Editing an antibody Fv against a Caudoviricetes minor tail protein

The starting design was an antibody Fv seated over a short helix and the neighbouring loops of a minor tail protein from Caudoviricetes. All structures and binding effects described here were computed, and none was measured.

Target sequence: MQTHAKHPADVRDLTFGFTKFLGRTGDSIASASFTADPGLTLGSNTHTLGVATVRVSGGAVDTDYRVTCSVTTSSGQIVNRSVIVQVRDL

Starting design: VH: QVQLQQWGAGLLKPSETLSLTCAVYGGSFSDTVYSWIRQPPGKGLEWIGEIDDDGSPYYNPSLKSRVTMSVDTSKNQFSLKVSSVTAADTAVYFCARPDYGKPSSQVWGKGTTVTVSS VL: QSVLTQPPSASGTPGQRVSISCSGSSSNIGGRGVWWYQQLPGTAPKLLIFLNNRRPSGVPDRFSGSKSGTSASLAISGLRSEDEADYYCAARDSSINGWVFGTGTKVTVL

Predicted complex (target, then binder):
């Protein structure tokens, strides 16, 4: 599982890639949704046919938050990927 | 914009090894799948195989015994070798990959003509 | 080796509708769907349709696709002289974990 550090005041984009998984079969992202542990704020999101992106902000110093991307593919598969956002006084 | 440029020896004698290379420009090499497709003169398209950026290949079973694909991540390149060529291997060879950016489509090289002399 | 079967040719006059069939099996079109490529003379193939009926950005809506069981169809409405090309269907085939192409159809604009 990937980890990312951020300052509590940072507003940054997290990117979730599915291009290798999708490329073997010619599948694509049809929809993407995001969840996070309480305390981290999720902003706007978007996706291409192979990549999904979400804006994150906030969080308490010295706290770790899981962010999960759930995609539904054009063929009807559901794929989930998670990262850990580590909020630190950098 | 992702682009593919391909090259390799175009004229071979029977029993030689065909070797082609395809380089990726204008985008990331990682986290995707690369393909080789060929087309004999006046004939249809034939999928040769694919390889991901970790070097895991799948080959067309009809060619598998003679085909090797590889990646060189330090150069953003992937390659095809076909051993023991005959006149039946004369074709235009294309490299290709998905393009998941905007606009969404596939990216193909322009093709390399390979002729195996008789 | 598994291959998808297409008619060798099709033709129409400008403005007409031309349809191209593609016949496969449960291991390819039936279970995985169909892709369509246009190949203009002397060029690399261009993706027209993916996942049965979806168009990549920049492909005109006069190109449409459909799938029924193990068969598929590409339709070109409002036929234009620039549509004169070879057309190939393709599908992922689960029995080989790879792609198979159709035999190709030459479309002639009369």
């Amino acid at each position: 599982m990937q980890t990312h550090a951020k300052h509590p005041a940072d507003v940054r984009d997290l990117t979730f890639g599915f291009t290798k998984f999708l490329g073997r079969t010619g599948d694509s992202i049809a929809s993407a949704s995001f969840t996070a542990d309480p305390g981290l704020t999720l902003g706007s999101n978007t996706h291409t046919l192979g990549v999904a992106t979400v804006r994150v902000s906030g969080g308490a110093v010295d706290t770790d938050y899981r962010v999960t991307c759930s995609v539904t593919t054009s063929s009807g598969q559901i794929v989930n990927r998670s990262v850990i956002v580590q909020v630190r006084d950098l | 914009q992702v682009q593919l440029q391909q090259w390799g020896a175009g004229l071979l004698k029977p029993s030689e090894t065909l070797s082609l290379t395809c380089a990726v420009y204008g985008g990331s090499f990682s986290d995707t799948v690369y393909s080789w497709i060929r087309q004999p003169p006046g004939k249809g398209l034939e999928w040769i195989g694919e390889i991901d950026d970790d070097g895991s290949p799948y080959y067309n079973p009809s060619l598998k015994s003679r085909v090797t694909m590889s990646v060189d991540t330090s150069k953003n390149q992937f390659s095809l070798k076909v051993s023991s060529v005959t006149a039946a291997d004369t074709a235009v060879y294309f490299c290709a990959r998905p393009d998941y950016g905007k606009p969404s489509s596939q990216v193909w090289g322009k093709g390399t003509t390979v002729t195996v002399s008789s | 080796q598994s291959v998808l079967t297409q008619p060798p040719s099709a033709s129409g006059t400008p403005g007409q509708r031309v349809s191209i069939s593609c016949s496969g099996s449960s291991s390819n079109i039936g279970g995985r769907g169909v892709w369509w490529y246009q190949q203009l003379p002397g060029t690399a193939p261009k993706l027209l349709i993916f996942l049965n009926n979806r168009r990549p950005s920049g492909v005109p809506d006069r190109f449409s696709g459909s799938k029924s069981g193990t068969s598929a169809s590409l339709a070109i409405s409002g036929l234009r002289s620039e549509d004169e090309a070879d057309y190939y269907c393709a599908a992922r085939d689960s029995s080989i974990n790879g792609w198979v192409f159709g035999t190709g159809t030459k479309v002639t604009v009369l």

Numbering runs sequentially along each chain, and binder residues are marked VH or VL. Acidic side chains in CDR-H2 met the helix's positive charges: VH E50 and D52 formed salt bridges with target R24, and VH D54 with target K20. VH D31 hydrogen-bonded to the start of the helix, while VH Y100 lay against target T19, L49 and G50. VL R92 and W99 held the helix's far end.

The first step was VH P103T/VL R32Y. The proline had no lasting target contact, and the arginine only grazed target T25. Predicted affinity was higher, so this variant became the parent, the design on which further edits were made. VL Y32 rested against target T25, while VH T103 stayed unengaged. The ring may have offered a better packing surface, though neither edit was tested alone.

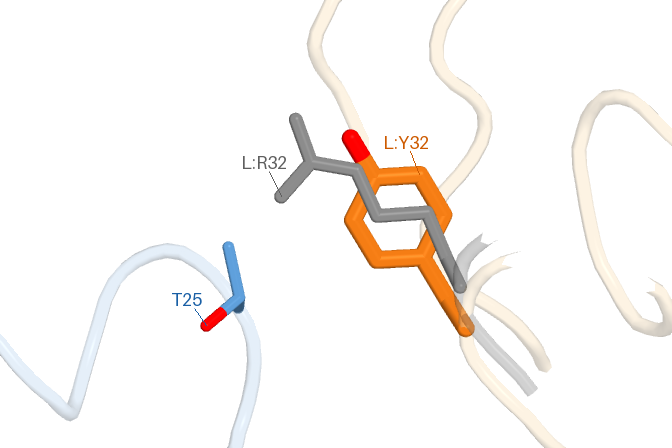
VL R32Y beside target T25, with the old side chain gray, the new one orange and target residues blue. Each close-up shows one of several predicted models, with close polar atoms joined by dashes; the discussion ignores those that don't recur across predictions.

Next came VH S56D/VL R54L. The serine's backbone had hydrogen-bonded to target R24, and the arginine to target S74. The modelled interaction was essentially unchanged, and the parent stayed. VH D56 kept the backbone bond, whereas VL L54 merely brushed target S74, suggesting that the arginine's bond was dispensable.

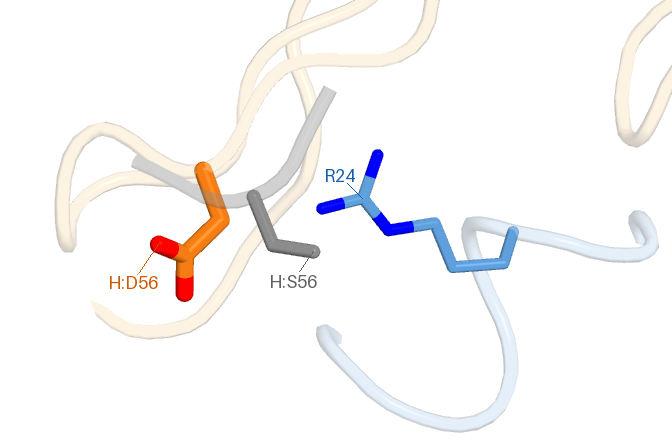
VH S56D beside target R24.

VL W99M replaced a tryptophan that hydrogen-bonded to the backbone of target R24 and covered T25 and G26. The modelled interaction got weaker, and the edit was dropped. No reliable pose emerged, but a flexible methionine probably could not stand in for the broad, rigid ring.

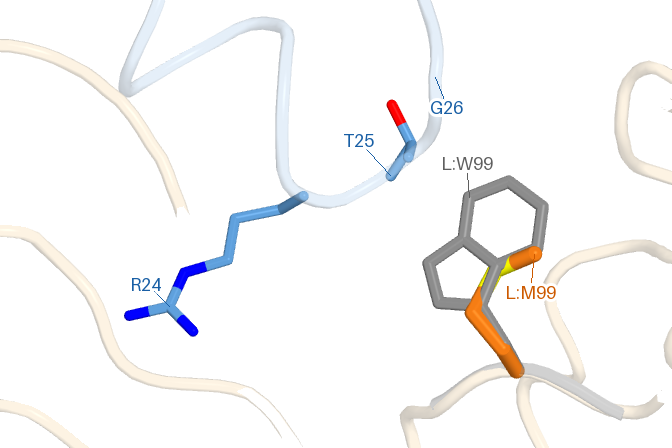
VL W99M laid onto the parent's pose, with target R24, T25 and G26.

In VH Y100F/VL G98A, the tyrosine had packed against target T19, L22, L49 and G50 and bonded through its backbone to T48; the glycine had no stable contact. Predicted affinity held level, and the parent was retained. Phenylalanine preserved those contacts and added target G23, while alanine found no partner. The tyrosine's hydroxyl apparently contributed little here.

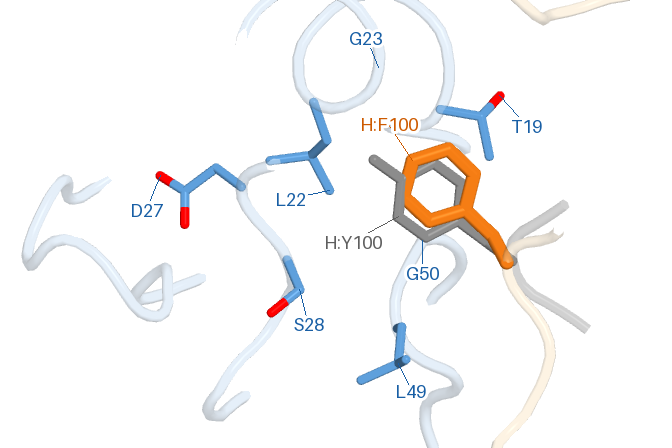
VH Y100F among target T19, L22, G23, L49 and G50.

VH Y100T then removed that ring from between the target's helix and its L49 loop. Again the modelled interaction was about as strong, so tyrosine stayed. Threonine packed against target T19 and V51, and VH D31 rearranged its contacts along target G17, F18 and T19, perhaps compensating for the smaller side chain.

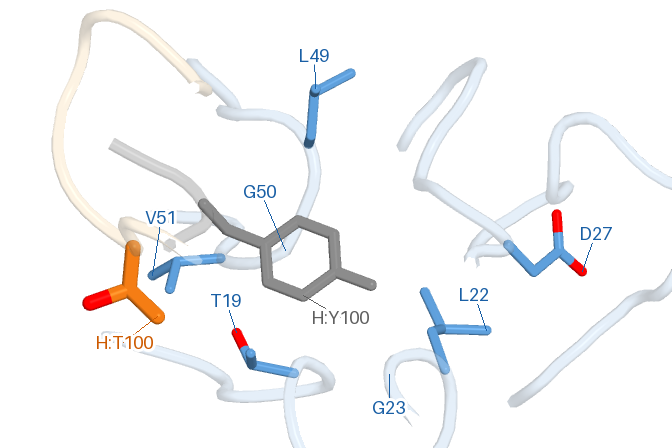
VH Y100T near target T19, L22, L49 and V51.

VH D31L/D52E changed an aspartate hydrogen-bonded to target T19 and K20 and another salt-bridged to target R24. Predicted affinity was far lower, and the pair was discarded. The complex could not be placed with confidence. Leucine lacks a hydrogen-bonding side chain and glutamate carries its charge farther out, so either could have upset the fit.

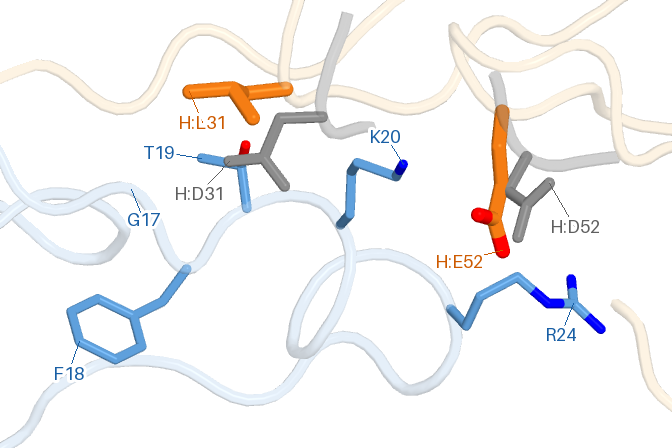
VH D31L/D52E with target T19, K20 and R24.

VH D52W altered only the aspartate that lay against target K20 and paired with R24. This made the modelled interaction much weaker, and the parent stood. The pose was uncertain, but losing the negative charge and crowding a large ring between two basic residues were both plausible costs.

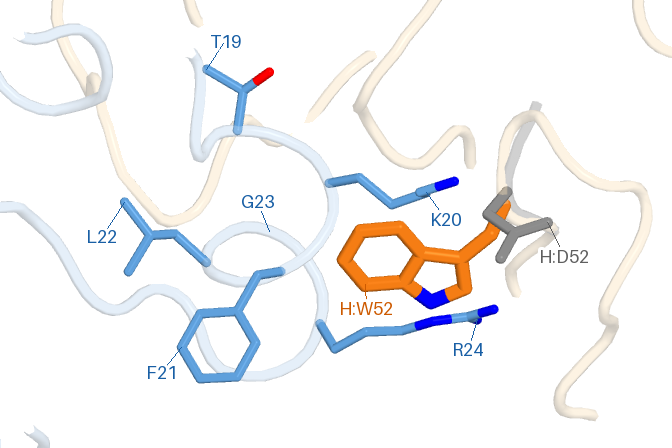
VH D52W laid onto the parent's pose, along target T19 to R24.

The following step, VH D31G/E50P, removed the side chain bonded to target T19 and a glutamate paired with target R24. Predicted affinity came out lower, and neither edit was kept. With no dependable structure, the cause stayed open: lost polar contacts, or a backbone disturbed by glycine or proline.

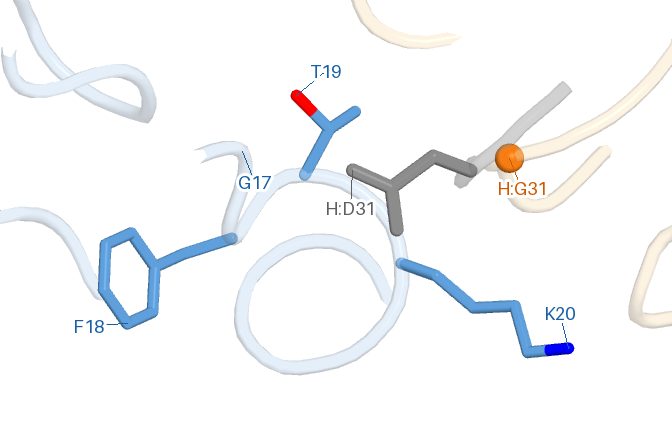
VH D31G beside target G17 to K20.

VH T32Q/VL L51E involved two lightly engaged residues, the threonine skimming target T19 and K20, the leucine target G26, D27, S28 and S74. The modelled interaction got far weaker, and the variant was set aside. It gave no trustworthy pose. Repulsion between the new glutamate and target D27 was one possibility, though this step could not separate the edits.

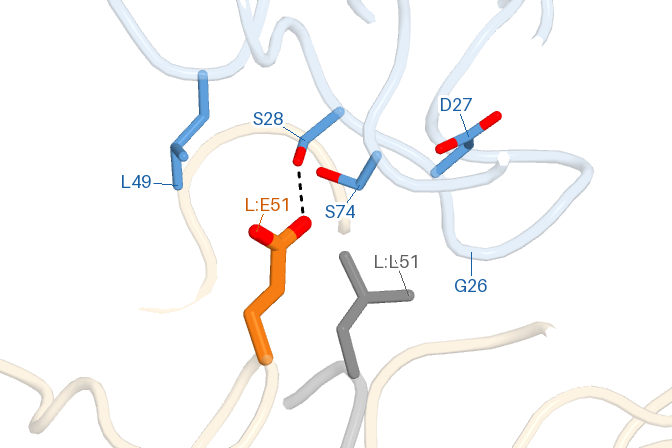
VL L51E near target G26, D27, S28 and S74.

VH T32G/VL W99S shrank that same threonine and the tryptophan spanning target R24 to G26. Lower predicted affinity left the parent in place. The binding geometry was unresolved, but the result agreed with VL W99M in suggesting a need for the large ring. The glycine may also have contributed.

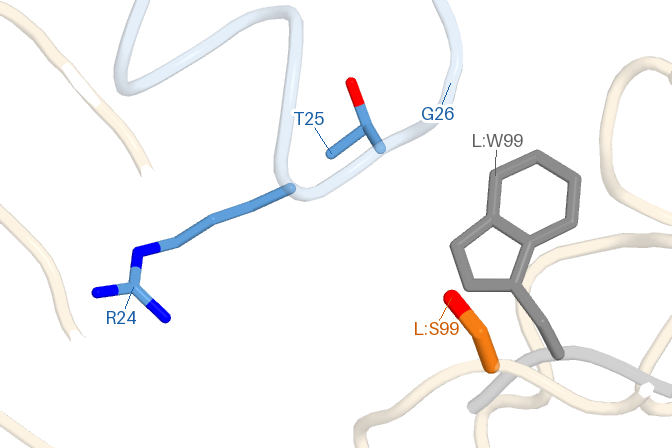
VL W99S with target R24, T25 and G26.

VL R92Q exchanged an arginine that bonded to the backbone of target R24 and lay along R24 and T25. Predicted affinity was much lower, so arginine remained. Although no firm pose was available, helix ends expose carbonyl oxygens that suit a positive hydrogen-bond donor, and the shorter, neutral glutamine probably served them poorly.

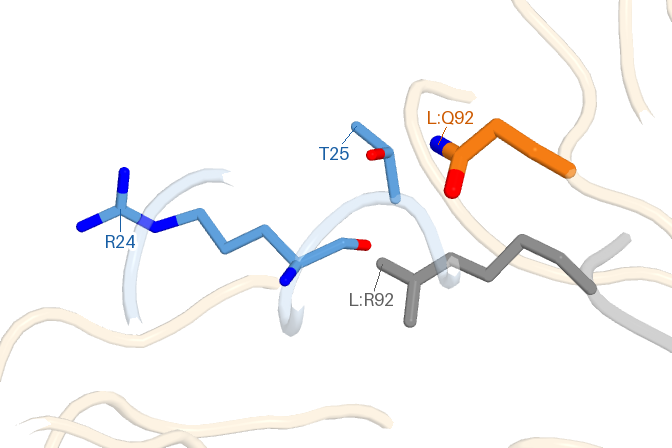
VL R92Q beside target R24 and T25.

VL G33H put a side chain where glycine had made no consistent contact. The modelled interaction got stronger, and this became the parent. Histidine hydrogen-bonded to target D27 and packed against D27, S74 and S75, while VL L51 settled against target S28. Reaching this polar patch apparently outweighed the losses: VL Y32 and W99 no longer packed against target T25, and VL W99 gave up its hydrogen bond.

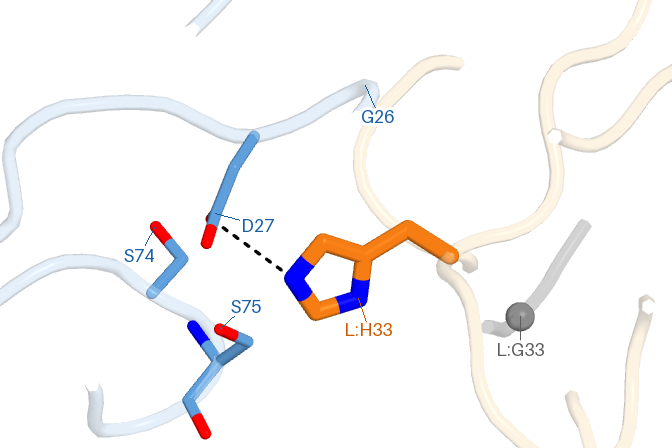
VL G33H with target D27, S74 and S75.

VH T32Y enlarged the threonine at the edge of target T19 and K20. Predicted affinity was lower, and the edit was not carried forward. Tyrosine scarcely reached target K20, and neighbouring VH D31 lost its backbone bonds to target T19 and K20. The bulky ring may have displaced CDR-H1, a cost that new contacts elsewhere did not offset.

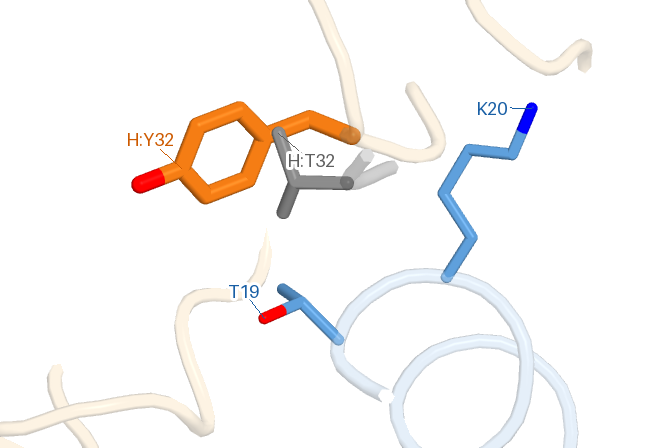
VH T32Y beside target T19 and K20.

VH Y58N/S104I replaced a tyrosine resting on target R24 and a serine with no regular partner. A stronger modelled interaction made this the next parent. Asparagine hardly touched target R24, but isoleucine packed against target L49, and VH D31 and Y100 each lost a backbone bond. Covering the hydrophobic leucine was a likely benefit, although the edits were only tried together.

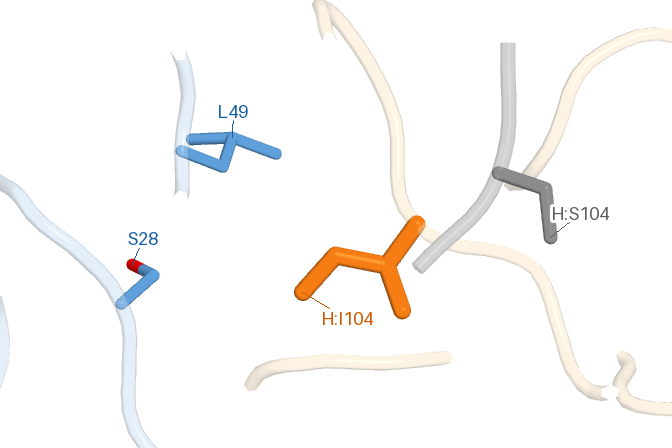
VH S104I near target S28 and L49.

In VH Y100H/K102Y, the tyrosine had lain against target T19, L22, L49 and G50 and bonded to the L22 backbone, while the lysine grazed target T48 and L49. Predicted affinity was sharply lower, and the parent was kept. Histidine made no steady contact. VH Y102 met target L49 and adjacent loop residues found new contacts, but VH I104 lost target L49 and VL H33 lost target D27. CDR-H3 seemed to have rearranged at the wider interface's expense.

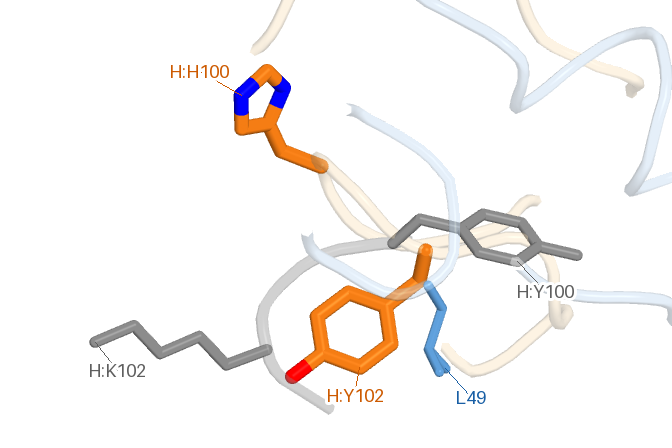
VH Y100H/K102Y with target L49, the parent laid onto the variant's pose.

VH T32Q/S56D revisited the threonine brushing target T19 and K20 and the serine whose backbone bonded to target R24. The modelled interaction got stronger, and both edits were kept. Their own contacts were unchanged and did not explain the gain, but VH D31 added packing against target T19 and bonds to the backbone of F18 and T19, suggesting an indirect effect. The result also pointed to VL L51E as the likelier liability in its earlier pairing with VH T32Q.

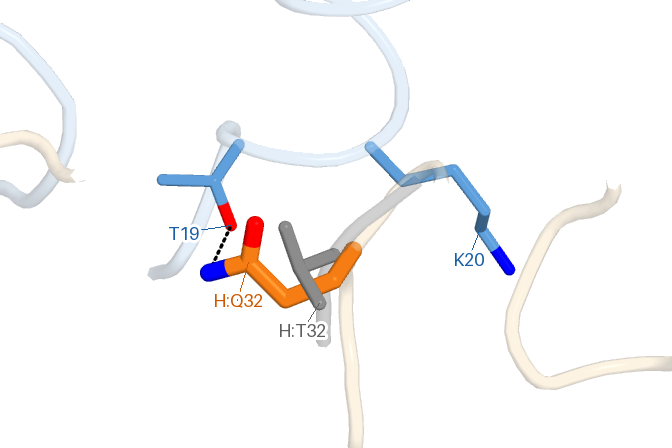
VH T32Q beside target T19 and K20.

This variant was the best overall, with far higher predicted affinity than the start and a confidently modelled interface. It carried VH T32Q/S56D/Y58N/P103T/S104I and VL R32Y/G33H.

Final design: VH: QVQLQQWGAGLLKPSETLSLTCAVYGGSFSDQVYSWIRQPPGKGLEWIGEIDDDGDPNYNPSLKSRVTMSVDTSKNQFSLKVSSVTAADTAVYFCARPDYGKTISQVWGKGTTVTVSS VL: QSVLTQPPSASGTPGQRVSISCSGSSSNIGGYHVWWYQQLPGTAPKLLIFLNNRRPSGVPDRFSGSKSGTSASLAISGLRSEDEADYYCAARDSSINGWVFGTGTKVTVL

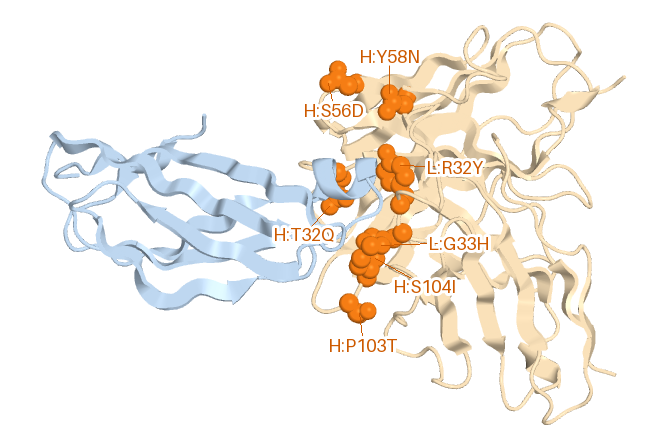
The whole final complex, with the target pale blue, the binder pale orange and side chains that differ from the start as orange spheres.

For this target, the predictions favored a binder that met the helix's basic residues with acids: VH E50 and D52 for target R24, and VH D54 for target K20. They also favored holding both ends of the helix, with a hydrogen-bonding aspartate at VH 31 at one end, and arginine at VL 92 and tryptophan at VL 99 at the other. Around that core, the preferred designs offered histidine at VL 33 to target D27 and hydrophobic side chains, VH I104 and VL F50, to target L49. VH 100 tolerated phenylalanine or threonine where tested.

The predictions argued against bulky rings at VH 32 or 52 and against smaller replacements for VL R92 or W99. With less certainty, because the edits came in pairs, they also disfavored an acid at VL 51, near target D27, and reshaping CDR-H3 with VH Y100H/K102Y.